The target is methylated-DNA--protein-cysteine methyltransferase from Sphingobacteriia.

Target sequence: MFSSSIQSPIGVISIKADEEYVYCISCKEQEPEEFPSSSALTDLAAKQLNEYFEGRRSSFDFPIAQQGTDFQQSVWQELLNIPPGYPISYAALSRRMGTPLAIRAIAAANGRNNLMIVVPCHRVIGSSGTLVGYAGGLWRKKWLLEHEARMMQIGQLNLL

Starting minibinder sequence: SKEVRALENIILDEFFLDAGDVEEYLKDPDMQKFKNDVLALGKDATNADAVAVLKKILGKDAKKYTEEDIQDAAAFLLTAVRLWRAKNQ

Modelled complex:
């Protein structure tokens, strides 16, 4: 098991991987466990996250994996299709998934996402523009959304 | 009203959704059917009742989900119908 960390505008970000996959990207205060060594994979993820925070990267190409039910996995896959700067509502994303269970699964997946930013649960907001919830806290969710809007040269988001 | 606010708080705090999401989601034809079937059972409809209604709507697709997933979705949807009732009656 390997870890790296980076300093960011939203605090210290912890990155954890095995030999094949990054399986955790989180705020260090919520996931304080560290391993003695980094790897080429955690260093690559750290580099790409630094580039994201600097506004030079909006997508990631290092391998990721996280544990979840098949349904949770399908939600996380749909989140990956939400482009930066164009957040959507829980209701809109649930219509894309086409199942009566989707809206609840999307909301639950935000609290169980272990790969912050890269699996972009922050890009799903309430239909009235509210942030609703975020495992790293609403201030981090707001920061990420505004950062992505600036990066994509989009006007200010109408967030509540 | 106090009932509407309490239900909105449950939806936000326990289910991580806002009233706008509930309102928009209930427009779906399957969710309109769920709402009408639950309303027909009366205001004392239970979580078990909601599970049964949801399984009926899912049909064969119910086997794609764990019982826990179905129970969680049904609890949310029952709360959503209760909010709709409180706002519209």
């Amino acid at each position: 098991m390997f870890s790296s960390s980076i300093q960011s505008p939203i605090g210290v970000i912890s990155i954890k991987a095995d030999e094949e996959y990054v399986y955790c990207i989180s705020c260090k205060e919520q996931e304080p466990e560290e391993f003695p060594s980094s790897s080429a994979l955690t260093d690559l993820a750290a580099k790409q996250l630094n580039e994201y925070f600097e506004g030079r990267r909006s997508s990631f190409d290092f391998p990721i994996a996280q544990q979840g039910t098949d349904f949770q996995q399908s939600v996380w896959q749909e989140l990956l299709n939400i482009p930066p700067g164009y957040p959507i509502s829980y209701a809109a994303l649930s219509r894309r998934m086409g199942t009566p269970l989707a809206i609840r699964a999307i909301a639950a997946a935000n609290g169980r996402n272990n790969l912050m930013i890269v699996v972009p649960c922050h890009r799903v907001i309430g239909s009235s523009g509210t942030l609703v919830g975020y495992a790293g806290g609403l201030w981090r969710k707001k920061w990420l959304l505004e950062h992505e809007a600036r990066m994509m040269q989009i006007g200010q988001l109408n967030l509540l | 009203s106090k009932e509407v606010r309490a239900l909105e708080n449950i939806i936000l705090d326990e289910f991580f959704l806002d009233a706008g999401d509930v309102e928009e989601y209930l427009k779906d034809p399957d969710m309109q059917k769920f709402k009408n079937d639950v309303l027909a059972l009366g205001k004392d409809a239970t979580n078990a009742d909601a599970v049964a209604v949801l399984k009926k709507i899912l049909g064969k697709d119910a086997k794609k989900y764990t019982e826990e997933d179905i129970q969680d979705a049904a609890a949310f949807l029952l709360t959503a119908v209760r909010l709709w009732r409180a706002k519209n009656q």

All structures and binding outcomes here are computed predictions, not measurements.

Q: Does the first round's substitution, F16D, bring a gain, a loss or no change in predicted binding?

A: A gain, and the variant becomes the current lead. In this binder loop, Phe16 and Asp16 both only graze the target's Tyr90, Arg104, Ala107 and Val132, so their contacts do not explain the improvement.

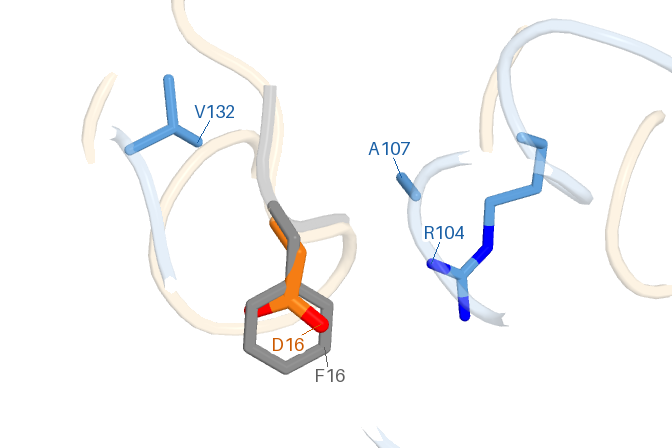
F16D, with the old side chain in gray, the new one in orange and target residues Arg104, Ala107 and Val132 in blue. The close-ups each come from a single predicted structure, whose polar contacts are dashed; the description keeps to bonds found in a majority of the models.

Q: Does the Y65H variant gain or lose predicted affinity?

A: It loses affinity in the model. The binder's loop residue Tyr65 rests against target Phe71 and Leu101 and hydrogen-bonds to Thr99. Histidine keeps the packing but drops the bond, probably because it cannot reach as far as the tyrosine hydroxyl.

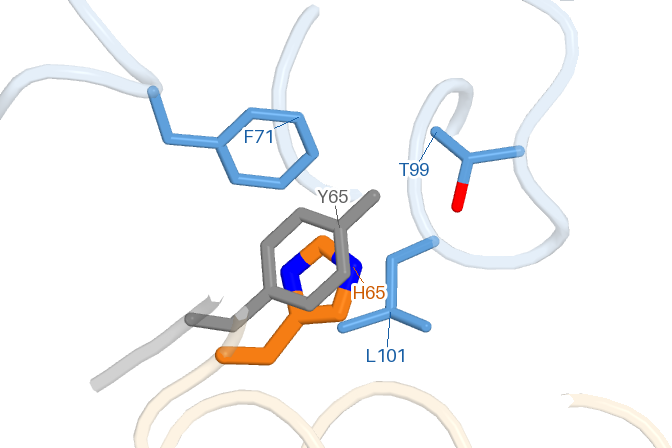
Y65H beside target Phe71, Thr99 and Leu101.

Q: Does D21A weaken modelled binding?

A: Yes, greatly. From binder helix 2, Asp21 contacts target Tyr90, Gly126 and Ser127, hydrogen-bonding to both the backbone and side chain of Ser127. Alanine's methyl group can make neither bond, which may be why the variant cannot be placed reliably on the target.

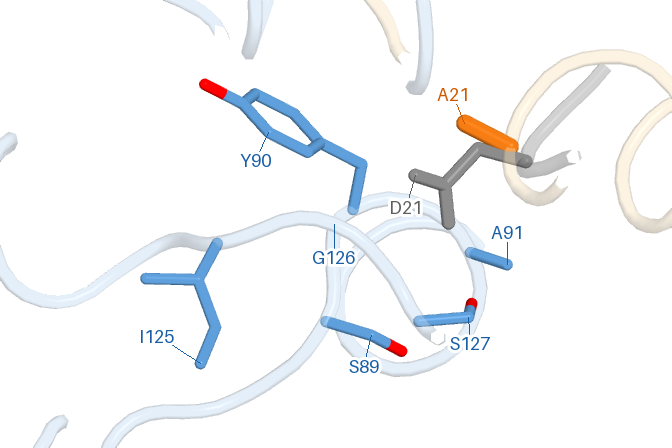
D21A laid onto the earlier design's pose, near target Tyr90, Ala91, Gly126 and Ser127.

Q: Is F15Q expected to harm binding?

A: Yes, the predicted harm is large. Phe15, in binder helix 1, lies against target Arg104 and makes a backbone hydrogen bond with it. Glutamine still touches Arg104, but the bond disappears, and binder Leu17 loses contact with target Ala107. The aromatic ring may hold this stretch of backbone in position.

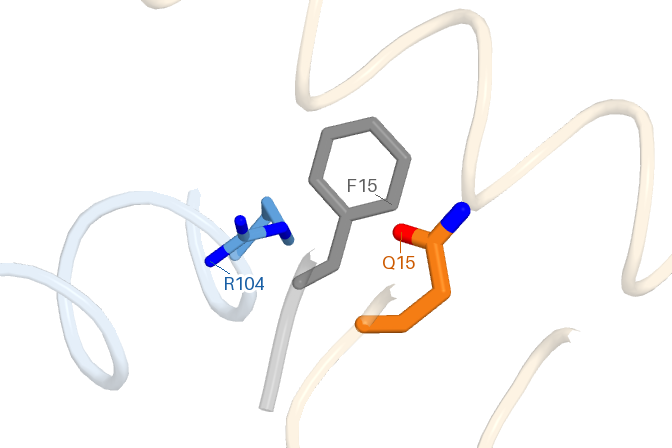
F15Q next to target Arg104.

Q: Is it true, as a colleague thinks, that D16M is predicted to bind more poorly than the current lead?

A: Yes, it ranks lower. Like aspartate, methionine only skims the target from this loop. Binder Asp18 gains hydrogen bonds to the target's Ser127 and Ser128 backbone, while binder Leu54 leaves target Pro100. These mixed changes offer no clear explanation.

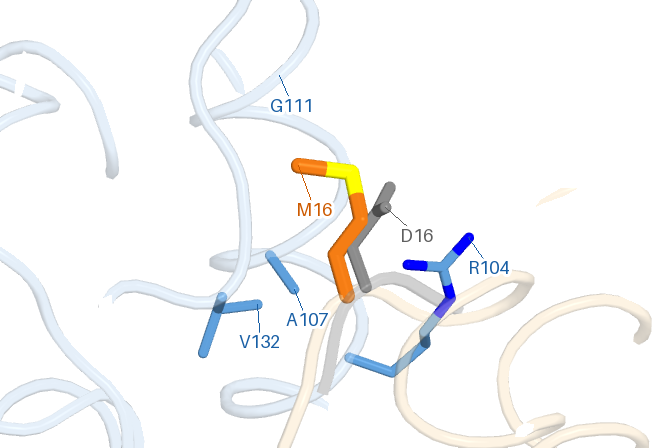
D16M with target Arg104, Ala107, Gly111 and Val132.

Q: How should L77Y rank against the current lead in predicted binding?

A: Below it. Leu77, in binder helix 6, hardly reaches target Pro100, whereas tyrosine contacts target Leu101 and bonds to its backbone. However, binder Asp21 loses packing against target Ser127, and binder Tyr25 loses its bond to target Thr99 and its packing against Pro100. The larger ring may unsettle helix 2.

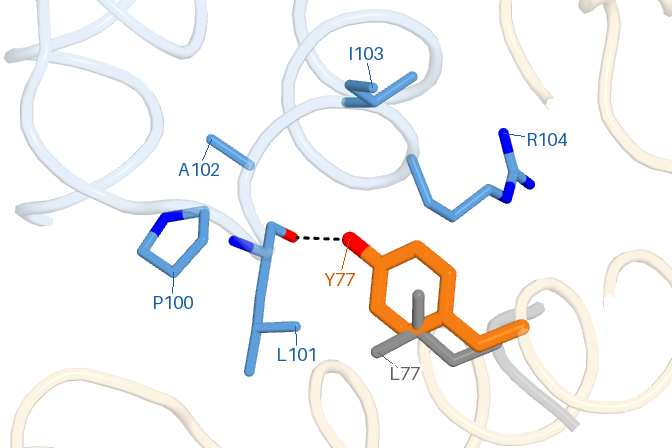
L77Y alongside target Pro100 through Arg104.

Q: Gain, loss or no change in computed affinity from A73M?

A: A large gain, so A73M joins F16D in the current lead. Ala73, in binder helix 6, touches target Leu101; methionine instead reaches Ala102 and Ala105. Its flexible, nonpolar chain plausibly fills space over these small residues. Binder Asp18 also gains backbone bonds to target Ser127 and Ser128, though the same bonds accompany a loss with D16M.

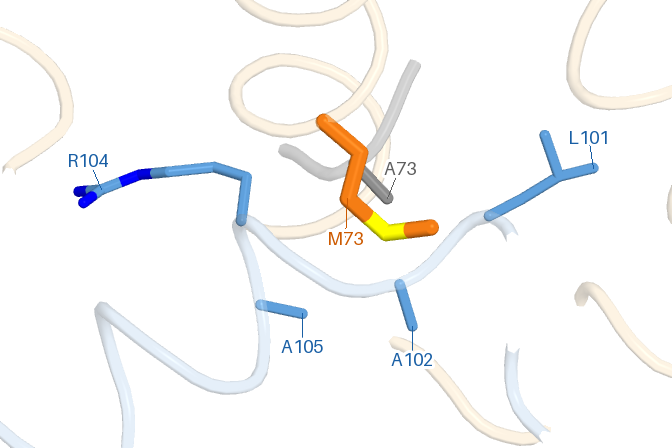
A73M among target Leu101, Ala102, Arg104 and Ala105.

Q: Can you tell me whether D28V gains or loses predicted affinity?

A: It loses a great deal. The binder's loop residue Asp28 sits against target Pro100, and with valine no dependable binding arrangement emerges. Aspartate often stabilizes the turn leading into a helix, a role valine fills poorly, but the contacts do not establish that cause.

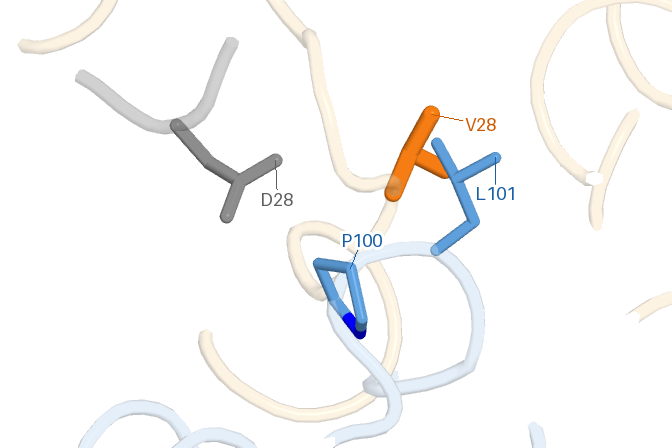
D28V laid onto the earlier design's pose, by target Pro100 and Leu101.

Q: Does Y25L weaken predicted binding?

A: No, it strengthens it, and the substitution is carried forward. Tyr25, in binder helix 2, contacts target Pro100, Leu101 and Ile103 and hydrogen-bonds to the backbone of Pro100 through Ala102. Leucine keeps only the Pro100 packing, while binder Asp21 gains a bond to the backbone of target Ala91. A smaller side chain may let the helix settle better.

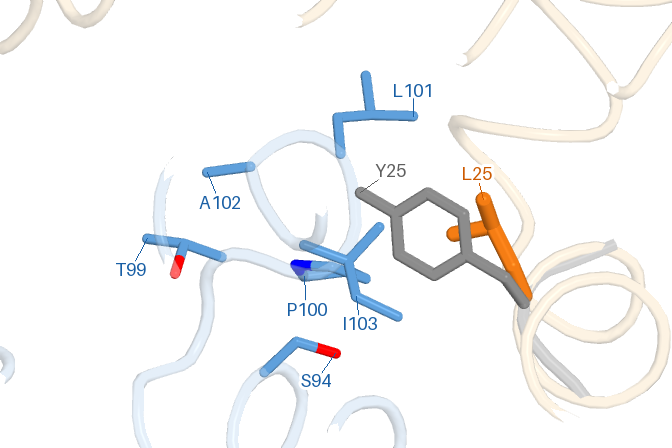
Y25L with target Ser94 and Thr99 through Ile103.

Q: Is E24Q likely to harm binding in the model?

A: No, it looks neutral, and the current lead stays. Glu24, in binder helix 2, touches target Ala91 and forms a salt bridge with Arg95. Glutamine retains only the Ala91 contact, suggesting that the charge pair adds little.

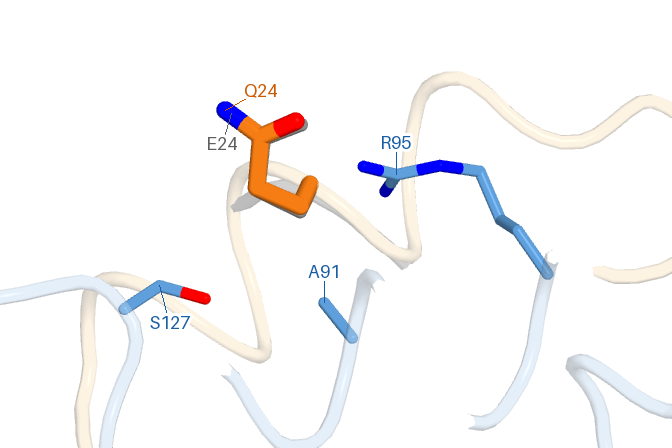
E24Q near target Ala91, Arg95 and Ser127.

Q: A colleague expects F76A to bind more poorly than the current lead. Does the prediction agree?

A: No, predicted binding is comparable, and Phe76 stays. From binder helix 6, its ring covers target Ile103 and Arg104; alanine touches only Arg104. A new salt bridge from binder Asp16 to that arginine may offset the lost packing.

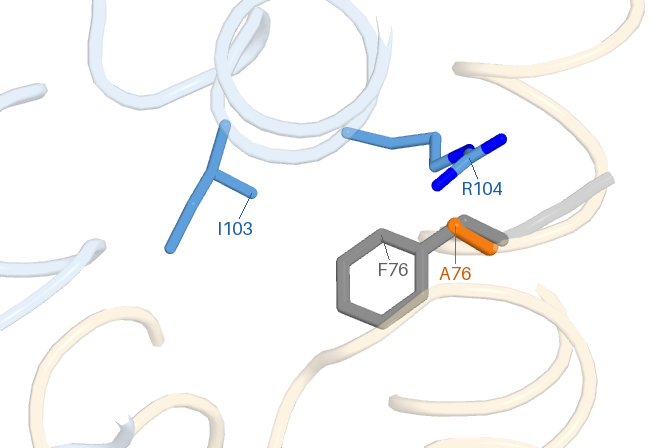
F76A facing target Ile103 and Arg104.

Q: Where does L17D rank against the current lead in modelled binding?

A: Far below it. The binder's loop residue Leu17 nestles among target Tyr90, Ile103, Arg104 and Ala107. Aspartate holds no lasting contact, the binder shifts, and its Leu12 and Phe15 lose their grip on the target. Burying a charge in this largely nonpolar patch is probably too costly.

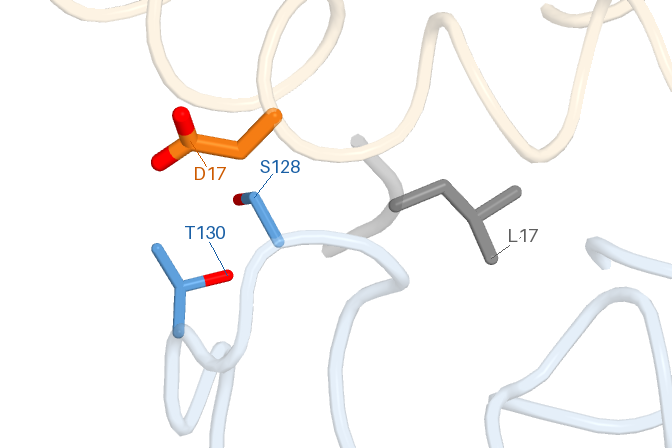
L17D, with the old binder laid onto the new pose, near target Ser128 and Thr130.

Q: Is a gain, a loss or no change predicted from I57V?

A: No change, so it is not kept. Ile57, in binder helix 4, just brushes target Leu101. Valine and the neighboring binder Leu58 both settle against that residue, apparently without adding much.

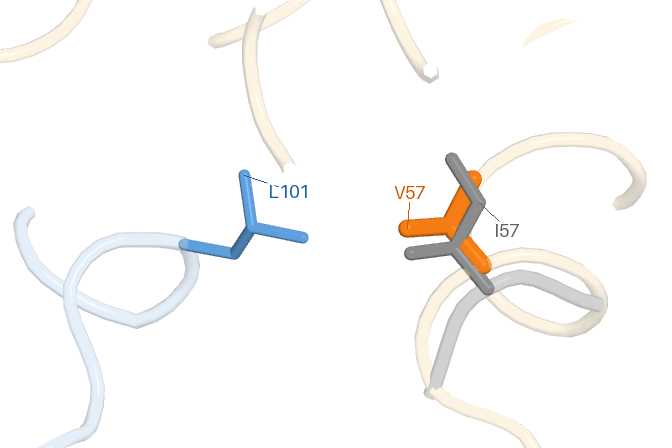
I57V beside target Leu101.

Q: Does E14D gain or lose computed affinity?

A: Neither, and the current lead stands. Both acidic side chains, in binder helix 1, make only glancing contact with target Arg104, so shortening this one probably disturbs little.

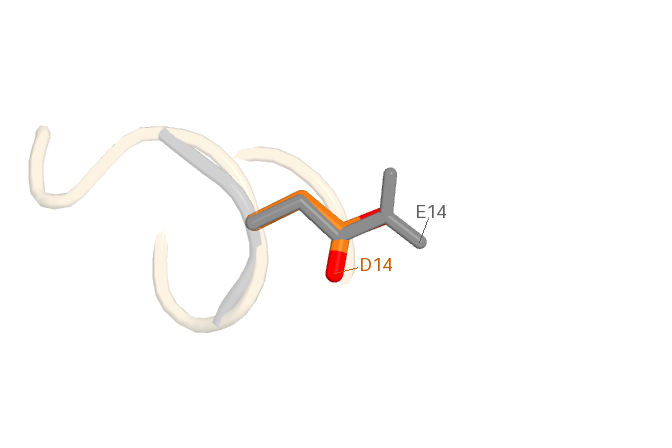
E14D, with no target residue close enough to be drawn.

Q: Does D16F, which restores the starting residue, weaken predicted binding?

A: No, it looks unaffected, and Asp16 stays. Either loop residue only grazes the target around Arg104 and Val132. The first round's advantage does not show with Met73 and Leu25 present, so it may depend on the rest of the binder.

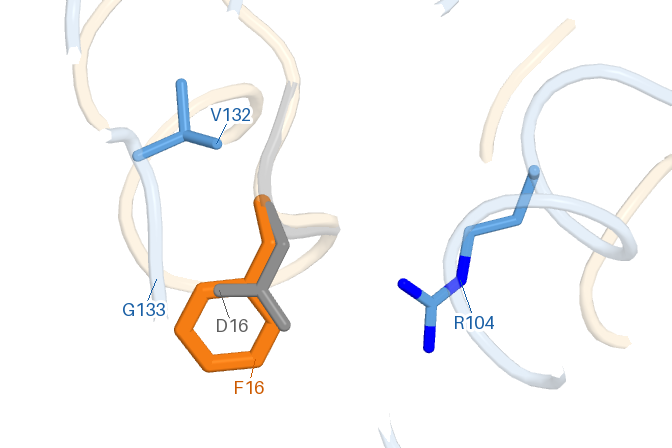
D16F near target Arg104, Val132 and Gly133.

Q: Is D16S expected to be harmful to binding?

A: No, it is predicted to be neutral and is not adopted. Serine, like aspartate, remains at the fringe of the interface. As with D16F, binder Ile57 gains contact with target Leu101 while binder Asp18 loses target Val132.

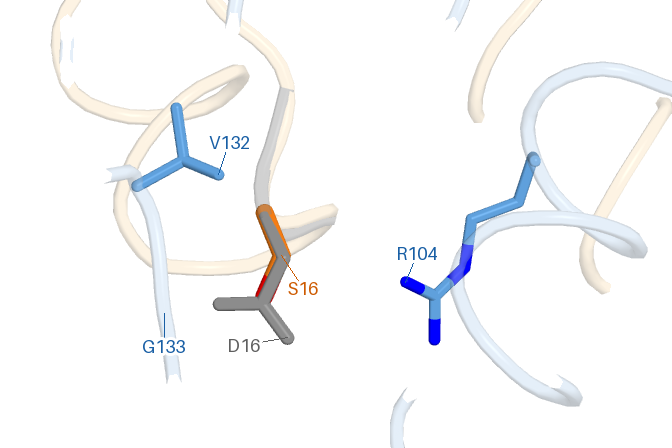
D16S near target Arg104, Val132 and Gly133.

Q: Would you share a colleague's view that L12Y lowers predicted affinity?

A: No, it is level with the current lead, which is retained. Leu12, in binder helix 1, leans on target Val132. Tyrosine keeps that contact, bonds to the Val132 backbone and reaches target Thr130. The new bond may merely replace one made with water.

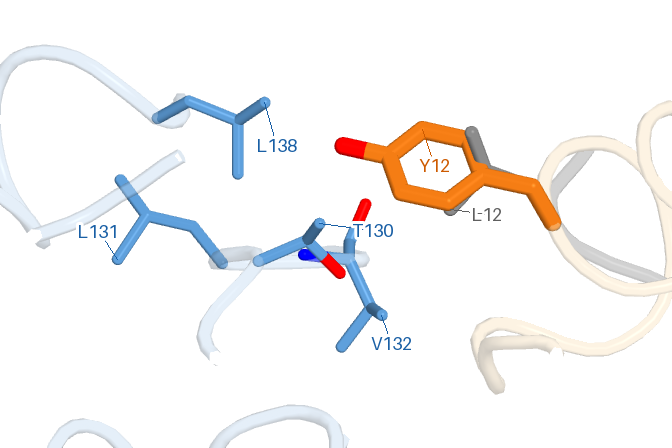
L12Y with target Thr130, Leu131, Val132 and Leu138.

The best design overall is F16D+Y25L+A73M. It ranks far above the start in predicted binding, and its interface is modelled with confidence.

Final sequence: SKEVRALENIILDEFDLDAGDVEELLKDPDMQKFKNDVLALGKDATNADAVAVLKKILGKDAKKYTEEDIQDMAAFLLTAVRLWRAKNQ

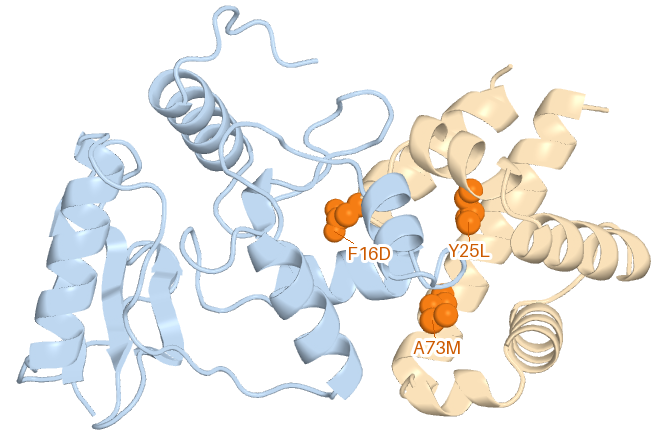
The final complex, with the target in pale blue, the binder in pale orange and the side chains of F16D+Y25L+A73M as orange spheres.

Q: What does this target want from a binder?

A: The predictions favor nonpolar packing held in place by a few polar anchors. On the binder, that means leucine at 17 against target Tyr90, Ile103 and Ala107, phenylalanine at 15 against target Arg104, and aspartate at 21 bonded to target Ser127. They also favor keeping binder Asp28 beside target Pro100, and binder Tyr65 against target Phe71. A long, flexible nonpolar side chain suits binder position 73, over target Ala102 and Ala105, while leucine suits 25 better than tyrosine.

Binder positions 12, 14, 24, 57 and 76 tolerate the substitutions tried. Position 16 accepts aspartate, serine or phenylalanine in the final design, although methionine fares worse in an earlier one. The predictions argue most strongly against aspartate at 17, glutamine at 15, alanine at 21 and valine at 28, and also against histidine at 65 and tyrosine at 77. An added contact is best judged together with what it displaces elsewhere.